# Tuning an antibody against ribosomal protein eL22

The target is large ribosomal subunit protein eL22 from Hemiselmis andersenii, possibly just one domain of it: MPPVKKGAPVKGKAGQKGKKSTLKFYLDCTTAETDSILDVSNFEKYLKENIKVMGKAGNLGDAVVVGKEKSKITVTSEMAFSKRYLKYLAKKYLKKHQMRDFLRVVSTNKSTYELKYYHIEQNDADEDSE

The starting binder is an antibody Fv, with heavy and light variable domains: VH: QVQLQHSGGGLEQPGGSLRISCAASGFTFSDYSMSWVRQAPGKGLQWVSTISSSGGYTHYADSVRGRFTVSRDTSKNMVYLQMNSLRVEDTALYYCVKDQFLLFFWGQGTLVTVSS VL: DIQMTQSPATLSVSPGETVTLSCRASQSVKIFVAWYRHKAGQAPMILVSGASKRRSGAPARFSGSGYGTEFTLTITSLQSEDFAVYYCLQKYKGRTTFGQGTKVEVK

A model of the two together, with the target as the first chain:
Amino acid sequence: MPPVKKGAPVKGKAGQKGKKSTLKFYLDCTTAETDSILDVSNFEKYLKENIKVMGKAGNLGDAVVVGKEKSKITVTSEMAFSKRYLKYLAKKYLKKHQMRDFLRVVSTNKSTYELKYYHIEQNDADEDSE
Amino acid sequence: QVQLQHSGGGLEQPGGSLRISCAASGFTFSDYSMSWVRQAPGKGLQWVSTISSSGGYTHYADSVRGRFTVSRDTSKNMVYLQMNSLRVEDTALYYCVKDQFLLFFWGQGTLVTVSS
Amino acid sequence: DIQMTQSPATLSVSPGETVTLSCRASQSVKIFVAWYRHKAGQAPMILVSGASKRRSGAPARFSGSGYGTEFTLTITSLQSEDFAVYYCLQKYKGRTTFGQGTKVEVK
Repeated sequence: MPPVKKGAPVKGKAGQKGKKSTLKFYLDCTTAETDSILDVSNFEKYLKENIKVMGKAGNLGDAVVVGKEKSKITVTSEMAFSKRYLKYLAKKYLKKHQMRDFLRVVSTNKSTYELKYYHIEQNDADEDSE
Repeated sequence: QVQLQHSGGGLEQPGGSLRISCAASGFTFSDYSMSWVRQAPGKGLQWVSTISSSGGYTHYADSVRGRFTVSRDTSKNMVYLQMNSLRVEDTALYYCVKDQFLLFFWGQGTLVTVSS
Repeated sequence: DIQMTQSPATLSVSPGETVTLSCRASQSVKIFVAWYRHKAGQAPMILVSGASKRRSGAPARFSGSGYGTEFTLTITSLQSEDFAVYYCLQKYKGRTTFGQGTKVEVK
């Protein structure tokens, strides 16, 4: 969590009383879901079952919330949670379902990974461009 | 280790109905899509239907759409294919398949014969 | 349904030869194509997925290529177990279609 450097209201000052910041990450499955090659609800379930909190999988409590906004899976965390951990779990899911031949997990901004096809255009992109 | 036990095949007349089923074991059933693939005598393989792991999405070959219904019962590890308005061309050995996208794990199949 | 058309229907060749099998889709299926070898009395064996990625367990003599509507499987130095029926299949938008098969038989 970054500390608040000054009292300026980035709107984050209101309602925040020195508590840790909320982390939110996205896993954009739009292309794969639109093409019906990936079941996003199954993927969401996988993440709920496999994210470890305090070393234990399957019980997220209040610490981590996995949800879905259309074709994007959301992971909201009140605890330390790395974006790279989400990438690791996504790759593990794709391997389990024999999709690593087709799909890459590509960072598209600070908070978002996207599932992209292996393609000539995709082959020019750095997989770890975050 | 994947085991897919078929049942329900048999002889039926054109226009009739038949339900075939498949009991799955040796893997976490609720994690995977299941498909039906058939092979008519002397012919190649033909995909029939797929049901997603959640059961929320089903897909059908055009030749069976509107006549066949795929379903699953996760509590019993069962996949079903309800075949209505049967035609002679539906005669085939029907395979239940664990569907890992393009990688299939096959059962032994059950024979469905449609003849007058 | 997307049609997958294989050619030739039958190929008569000698062991040790190199062959190329073709598969054409009626519309683009991007890279969502696999190749299977099917020997009588056995389950089909996957050789290539993603149009060009050889699967673990498939011999190195198999290679695939293609994108969109045109796909090929090349077998270098045919072995005795390669005399079988070969299927291409696609799974674009959740719908699977097999080609009609190419029978590779001994000359």

Every structure and binding outcome here is computed, and none has been measured. Binder residues carry H: or L: for the heavy or light chain, and target residues have no prefix. Numbering is sequential along each chain, not a standard antibody scheme.

The site includes a hydrophobic patch made of Ile37, Met99, Phe102 and Tyr117. Around it lie the acidic Asp35, Asp39 and Asp101, a helical stretch bearing Asn42, Lys45 and Glu49, and a helix end where Lys96 and His97 lead into Gln98. Each mutant is built on the best design so far, the incumbent, and compared with it.

1. H:Ser53 to Asn lengthens a CDR-H2 side chain that hydrogen bonds to Asp39 and Asn42. The mutation is predicted to be harmful, so the starting design stays. The asparagine bonds to Asn42 and rests against it but loses Asp39, which suggests that the small hydroxyl fits better between the two.

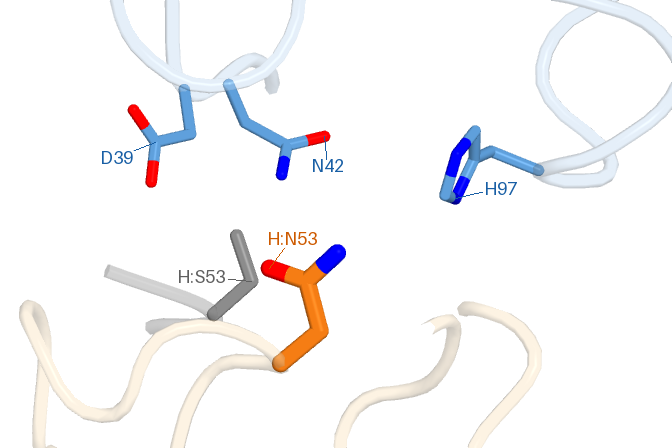
H:Ser53 to Asn near Asp39, Asn42 and His97, with the old side chain gray, the new one orange and target residues blue. Only one of the repeated predictions is pictured each time, with dashes for its possible hydrogen bonds; only those that persist from model to model count as bonds in the text.

2. H:Leu103 to Phe enlarges a CDR-H3 residue that lies against Gln98. This is a predicted gain, and the mutant becomes the incumbent. The ring keeps the Gln98 contact, while H:Tyr32 now also touches Lys96. A broader side chain may settle this edge of the interface, though the contacts change little.

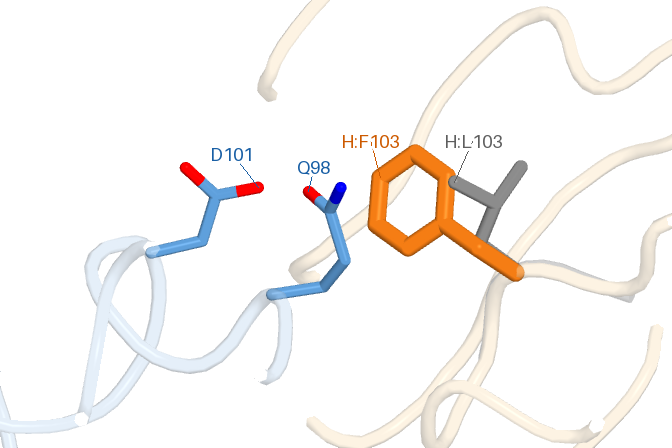
H:Leu103 to Phe beside Gln98 and Asp101.

3. This mutant combines H:Ser30 to Asn, H:Tyr32 to Trp, H:Phe101 to Tyr and H:Leu102 to Tyr. The serine grazes Lys45, the tyrosine lies on Lys96 and His97, and the CDR-H3 pair covers Phe102, with H:Phe101 also reaching Ile37. The result is a large predicted loss. H:Asn30 adds a backbone bond to Asn42, and H:Trp32 and H:Tyr101 keep the old partners, but H:Tyr102 has no stable contact and H:Gln100 lets go of Lys96 and Gln98. The added bulk may displace CDR-H3, though no single mutation can be blamed.

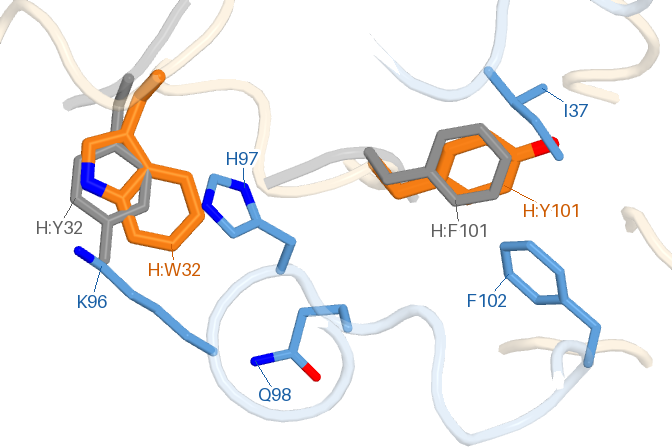
H:Phe101 to Tyr and H:Tyr32 to Trp with Ile37, Lys96, His97, Gln98 and Phe102.

4. H:Tyr32 to Asp, L:Phe32 to Leu and L:Tyr92 to Leu remove rings from Lys96 and His97, the hydrophobic patch and Asp35, respectively. They come with L:Thr96 to Ile, at a position with no lasting target contact. Together they are predicted to be harmful. H:Asp32 disengages, L:Leu32 keeps its partners, L:Leu92 cannot make the tyrosine's hydrogen bond to Asp35, and L:Ile96 stays clear. Reduced aromatic coverage is one possible cause.

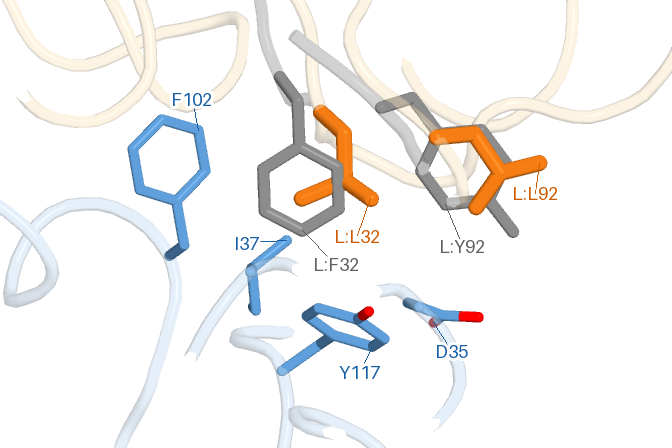
L:Phe32 to Leu and L:Tyr92 to Leu with Asp35, Ile37, Phe102 and Tyr117.

5. L:Lys30 to Arg swaps a CDR-L1 residue that forms a salt bridge with Asp35 and leans on Tyr117. The swap is predicted to be harmless but no better, and the incumbent stands. Arginine keeps Tyr117 without the salt bridge, so that charge pair appears dispensable.

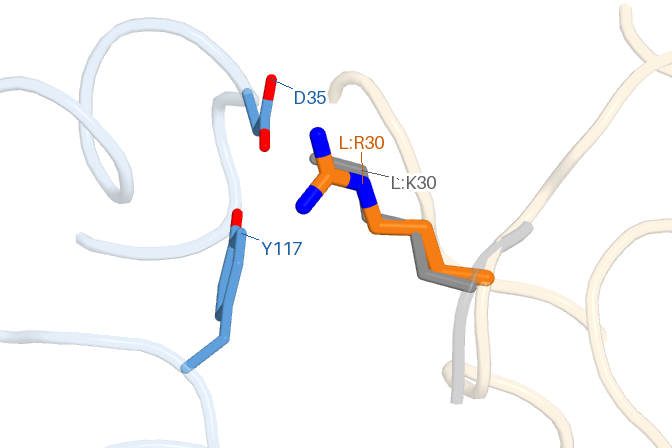
L:Lys30 to Arg near Asp35 and Tyr117.

6. Here H:Asp31 goes to Gln, H:Phe103 to Leu, L:Phe32 to Thr and L:Ser49 to Arg. The aspartate pairs with Lys96 despite the nearby Glu49, the phenylalanines touch Gln98 and the hydrophobic patch respectively, and the framework serine bonds to Asp101. The set gives a predicted loss. H:Gln31 has only a hydrogen bond to Lys96, H:Leu103 keeps Gln98, and L:Thr32 misses Ile37. L:Arg49 gains a salt bridge to Asp101 and contacts with Gln98 and Phe102, which apparently cannot offset the other changes.

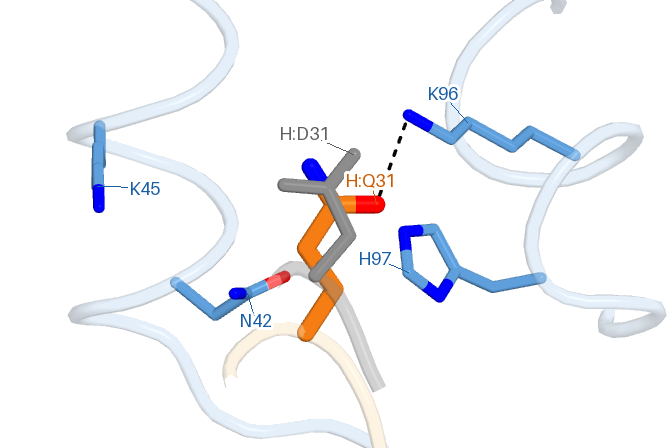
H:Asp31 to Gln with Asn42, Lys45, Lys96 and His97.

7. H:Tyr32 to Arg replaces the CDR-H1 ring lying on Lys96 and His97. It is predicted to be harmful. The arginine hydrogen bonds to His97 and the Lys96 backbone, but the packing is gone. This surface seems to prefer a tyrosine's flat face to extra polar bonds.

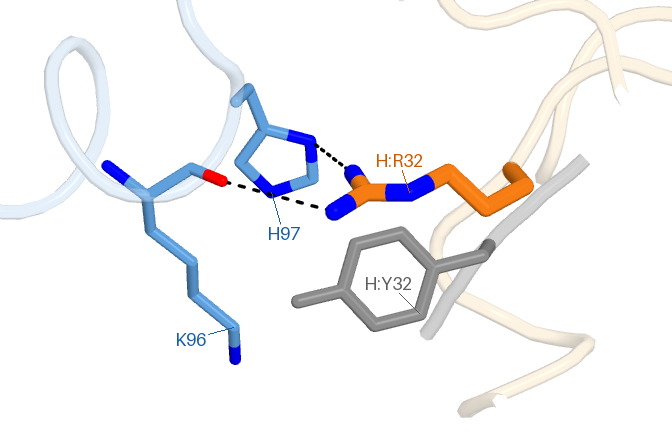
H:Tyr32 to Arg beside Lys96 and His97.

8. L:Ile31 to Val and L:Phe32 to Gly shrink two residues covering Phe102, the second of which also covers Ile37 and Tyr117. With them come L:Tyr92 to Phe, removing a hydroxyl bonded to Asp35, and L:Gly94 to Arg, where the glycine skims Asp35 and Ser36. A large predicted loss follows. L:Val31 and L:Gly32 only brush the target, L:Phe92 touches Asp35 without bonding, and L:Arg94 meets Ser36. Uncovering the hydrophobic patch is a likely contributor.

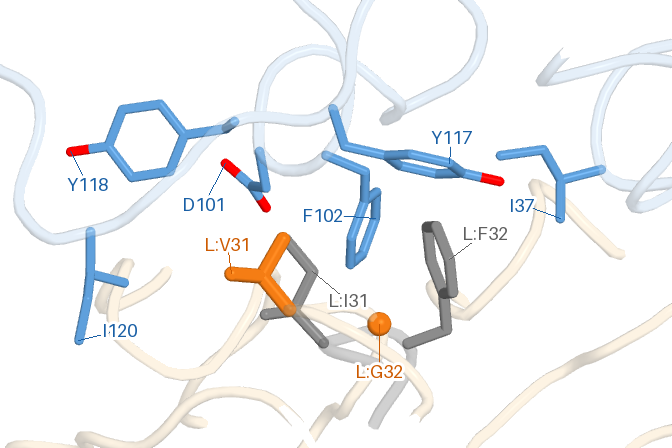
L:Ile31 to Val and L:Phe32 to Gly with Ile37, Asp101, Phe102, Tyr117, Tyr118 and Ile120.

9. H:Gln100 to Asn shortens a residue that bonds to the Lys96 backbone and touches Gln98. L:Lys93 to Leu alters one that holds Asp35 through both a salt bridge and a backbone hydrogen bond. The pair is predicted to be harmless, without displacing the incumbent. H:Asn100 keeps its Lys96 bond and trades Gln98 for His97, while L:Leu93 keeps the backbone bond and still touches Asp35. Preserving both bonds to the target's backbone may explain the tolerance.

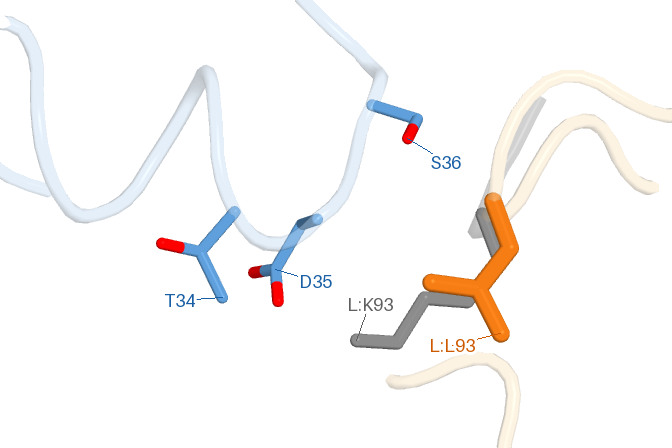
L:Lys93 to Leu near Thr34, Asp35 and Ser36.

10. H:Phe101 to Glu puts a charge in place of the CDR-H3 ring resting on Ile37 and Phe102. The predicted loss is large. The mutant cannot be placed reliably on the target, so its contacts are unknown. Burying a carboxylate against nonpolar side chains would probably be costly.

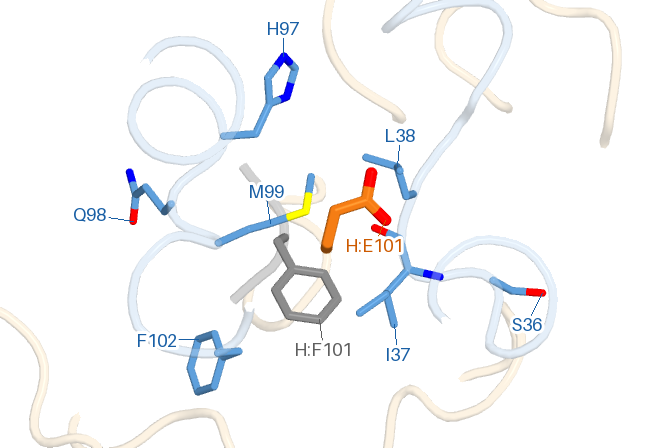
H:Phe101 to Glu with Ser36, Ile37, Leu38, His97, Gln98, Met99 and Phe102.

11. L:Tyr92 to Arg changes a CDR-L3 residue that touches Asp35 and hydrogen bonds to it. This is predicted to be very harmful. Arginine forms a salt bridge with Asp35, but the neighboring L:Lys93 loses its own. The two positive side chains may compete for one carboxylate, though that hardly explains the size of the effect.

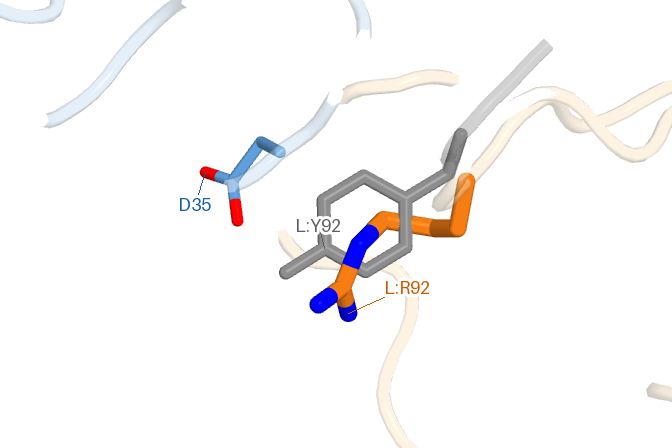
L:Tyr92 to Arg beside Asp35.

12. H:Gln100 to Met removes the amide bonded to the Lys96 backbone, and H:Leu102 to Ser trims a residue lying on Phe102. They produce a large predicted loss. Methionine touches Gln98 but cannot make the hydrogen bond, and serine scarcely reaches Phe102. Either change, or both, could loosen the hold of CDR-H3.

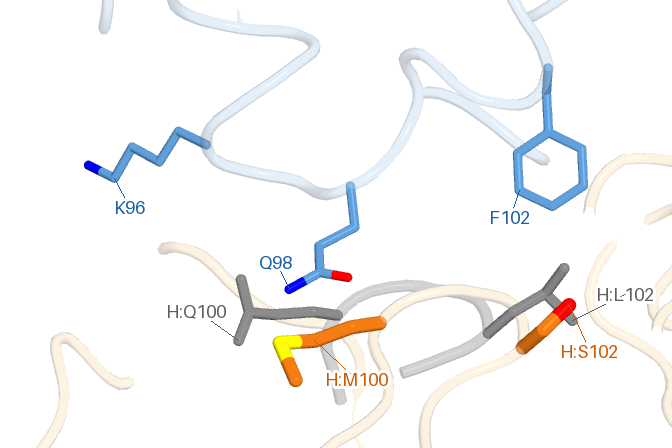
H:Gln100 to Met and H:Leu102 to Ser with Lys96, Gln98 and Phe102.

13. L:Lys53 to Arg modifies a CDR-L2 residue resting against Asp101. There is no clear predicted gain or loss, and the lysine stays. Arginine keeps Asp101 and also reaches Tyr118, so either long, positive side chain seems to suit this acidic edge.

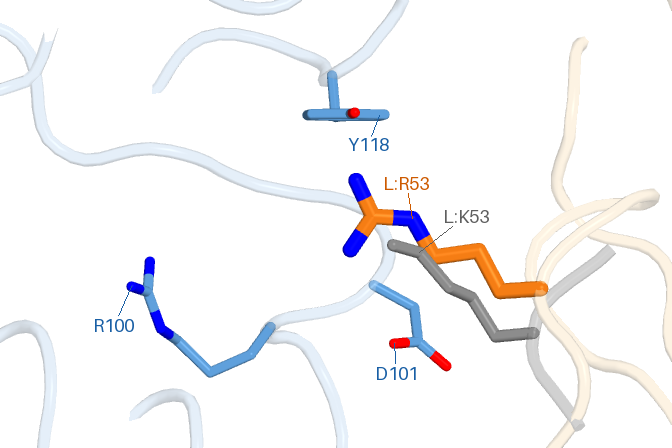
L:Lys53 to Arg near Arg100, Asp101 and Tyr118.

14. H:Tyr32 to Lys takes the ring off Lys96 and His97, while L:Lys30 to Asn shortens the residue reaching Asp35 and Tyr117. The combination is predicted to be harmful. Both new side chains only graze the target. The lost packing at H:32 echoes mutant 7, although the light-chain mutation may contribute too.

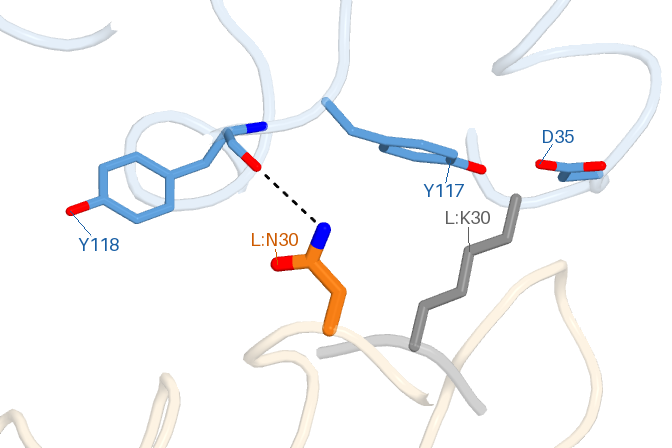
L:Lys30 to Asn near Asp35, Tyr117 and Tyr118.

15. H:Phe103 to Leu restores the original residue against Gln98, and L:Ile31 to Asn makes a Phe102 contact polar. A predicted gain makes this the incumbent. Both positions keep their partners, and H:Ser52 and H:Ser53 gain bonds to Asp39, while L:Lys30 loses its salt bridge and L:Phe32 slips off Ile37. This design differs from the start only by L:Asn31, which points to that residue as the source of the benefit. Its own contacts do not show why.

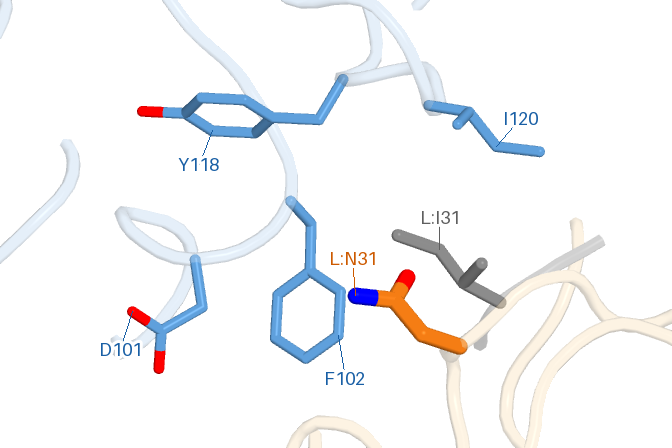
L:Ile31 to Asn with Asp101, Phe102, Tyr118 and Ile120.

16. This mutant carries H:Ser54 to Asp, H:Asp99 to Glu, L:Lys30 to Arg and L:Tyr92 to Ser. In the incumbent, H:Ser54 bonds to Asp39, L:Lys30 just brushes Tyr117, and the other two have no stable target contact. The set is predicted to be helpful, and all four mutations are carried forward. L:Arg30 settles on Tyr117, L:Ser92 skims Asp35 and Ile37, and H:Glu99 stays clear. Elsewhere, L:Phe32 regains Ile37 and H:Tyr32 regains Lys96. That packing may outweigh the lost bonds to Asp39 and the like charge H:Asp54 places beside it, but no mutation can take individual credit.

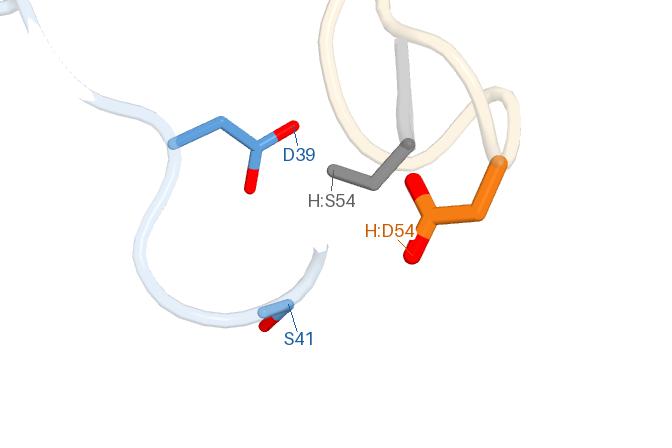
H:Ser54 to Asp near Asp39 and Ser41.

17. L:Arg55 to Leu removes a side chain that hydrogen bonds to Gln98, and L:Lys91 to Arg changes one that grazes Ile37. The two are predicted to be harmless, with no advantage over the incumbent. L:Leu55 disengages and L:Arg91 remains a glancing contact, suggesting that the Gln98 bond matters little.

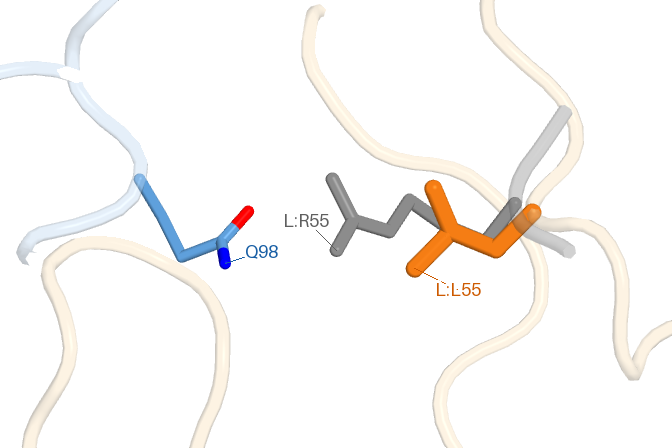
L:Arg55 to Leu near Gln98.

The best design overall is mutant 16, a large predicted gain over the start with a confidently modelled interface. It carries H:Asp54, H:Glu99, L:Arg30, L:Asn31 and L:Ser92: VH: QVQLQHSGGGLEQPGGSLRISCAASGFTFSDYSMSWVRQAPGKGLQWVSTISSDGGYTHYADSVRGRFTVSRDTSKNMVYLQMNSLRVEDTALYYCVKEQFLLFFWGQGTLVTVSS VL: DIQMTQSPATLSVSPGETVTLSCRASQSVRNFVAWYRHKAGQAPMILVSGASKRRSGAPARFSGSGYGTEFTLTITSLQSEDFAVYYCLQKSKGRTTFGQGTKVEVK

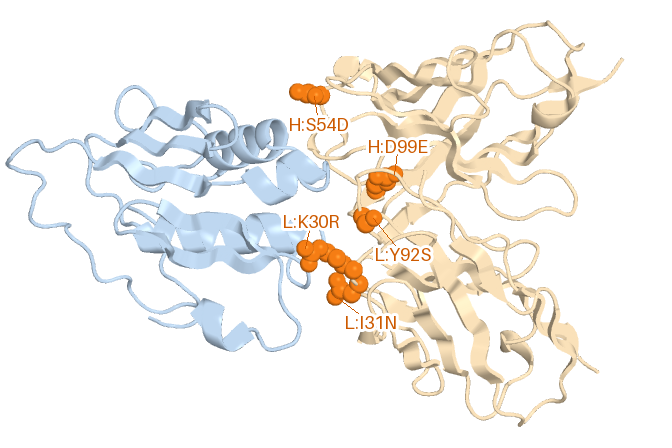
The final complex, with the target pale blue, the binder pale orange and side chains that differ from the start as orange spheres.

For this target, the predictions favor a well-covered hydrophobic patch. H:Phe101 lies on Ile37, Met99 and Phe102, with H:Leu102 also on Phe102 and L:Phe32 spanning Ile37, Phe102 and Tyr117. At the patch's rim, they favor asparagine at L:31 and accept lysine or arginine at L:30.

At the helix end, the preferred arrangement is tyrosine at H:32 against Lys96 and His97, with an amide at H:100 bonded to the Lys96 backbone. The best design also keeps H:Asp31 paired with Lys45 and Lys96, and a small serine at H:53 bonded to Asn42.

The predictions argue against a charge at H:101 or H:32, arginine at L:92, and combinations that shrink the side chains over Phe102. Individual salt bridges to Asp35 look optional, and adding one is no substitute for good packing.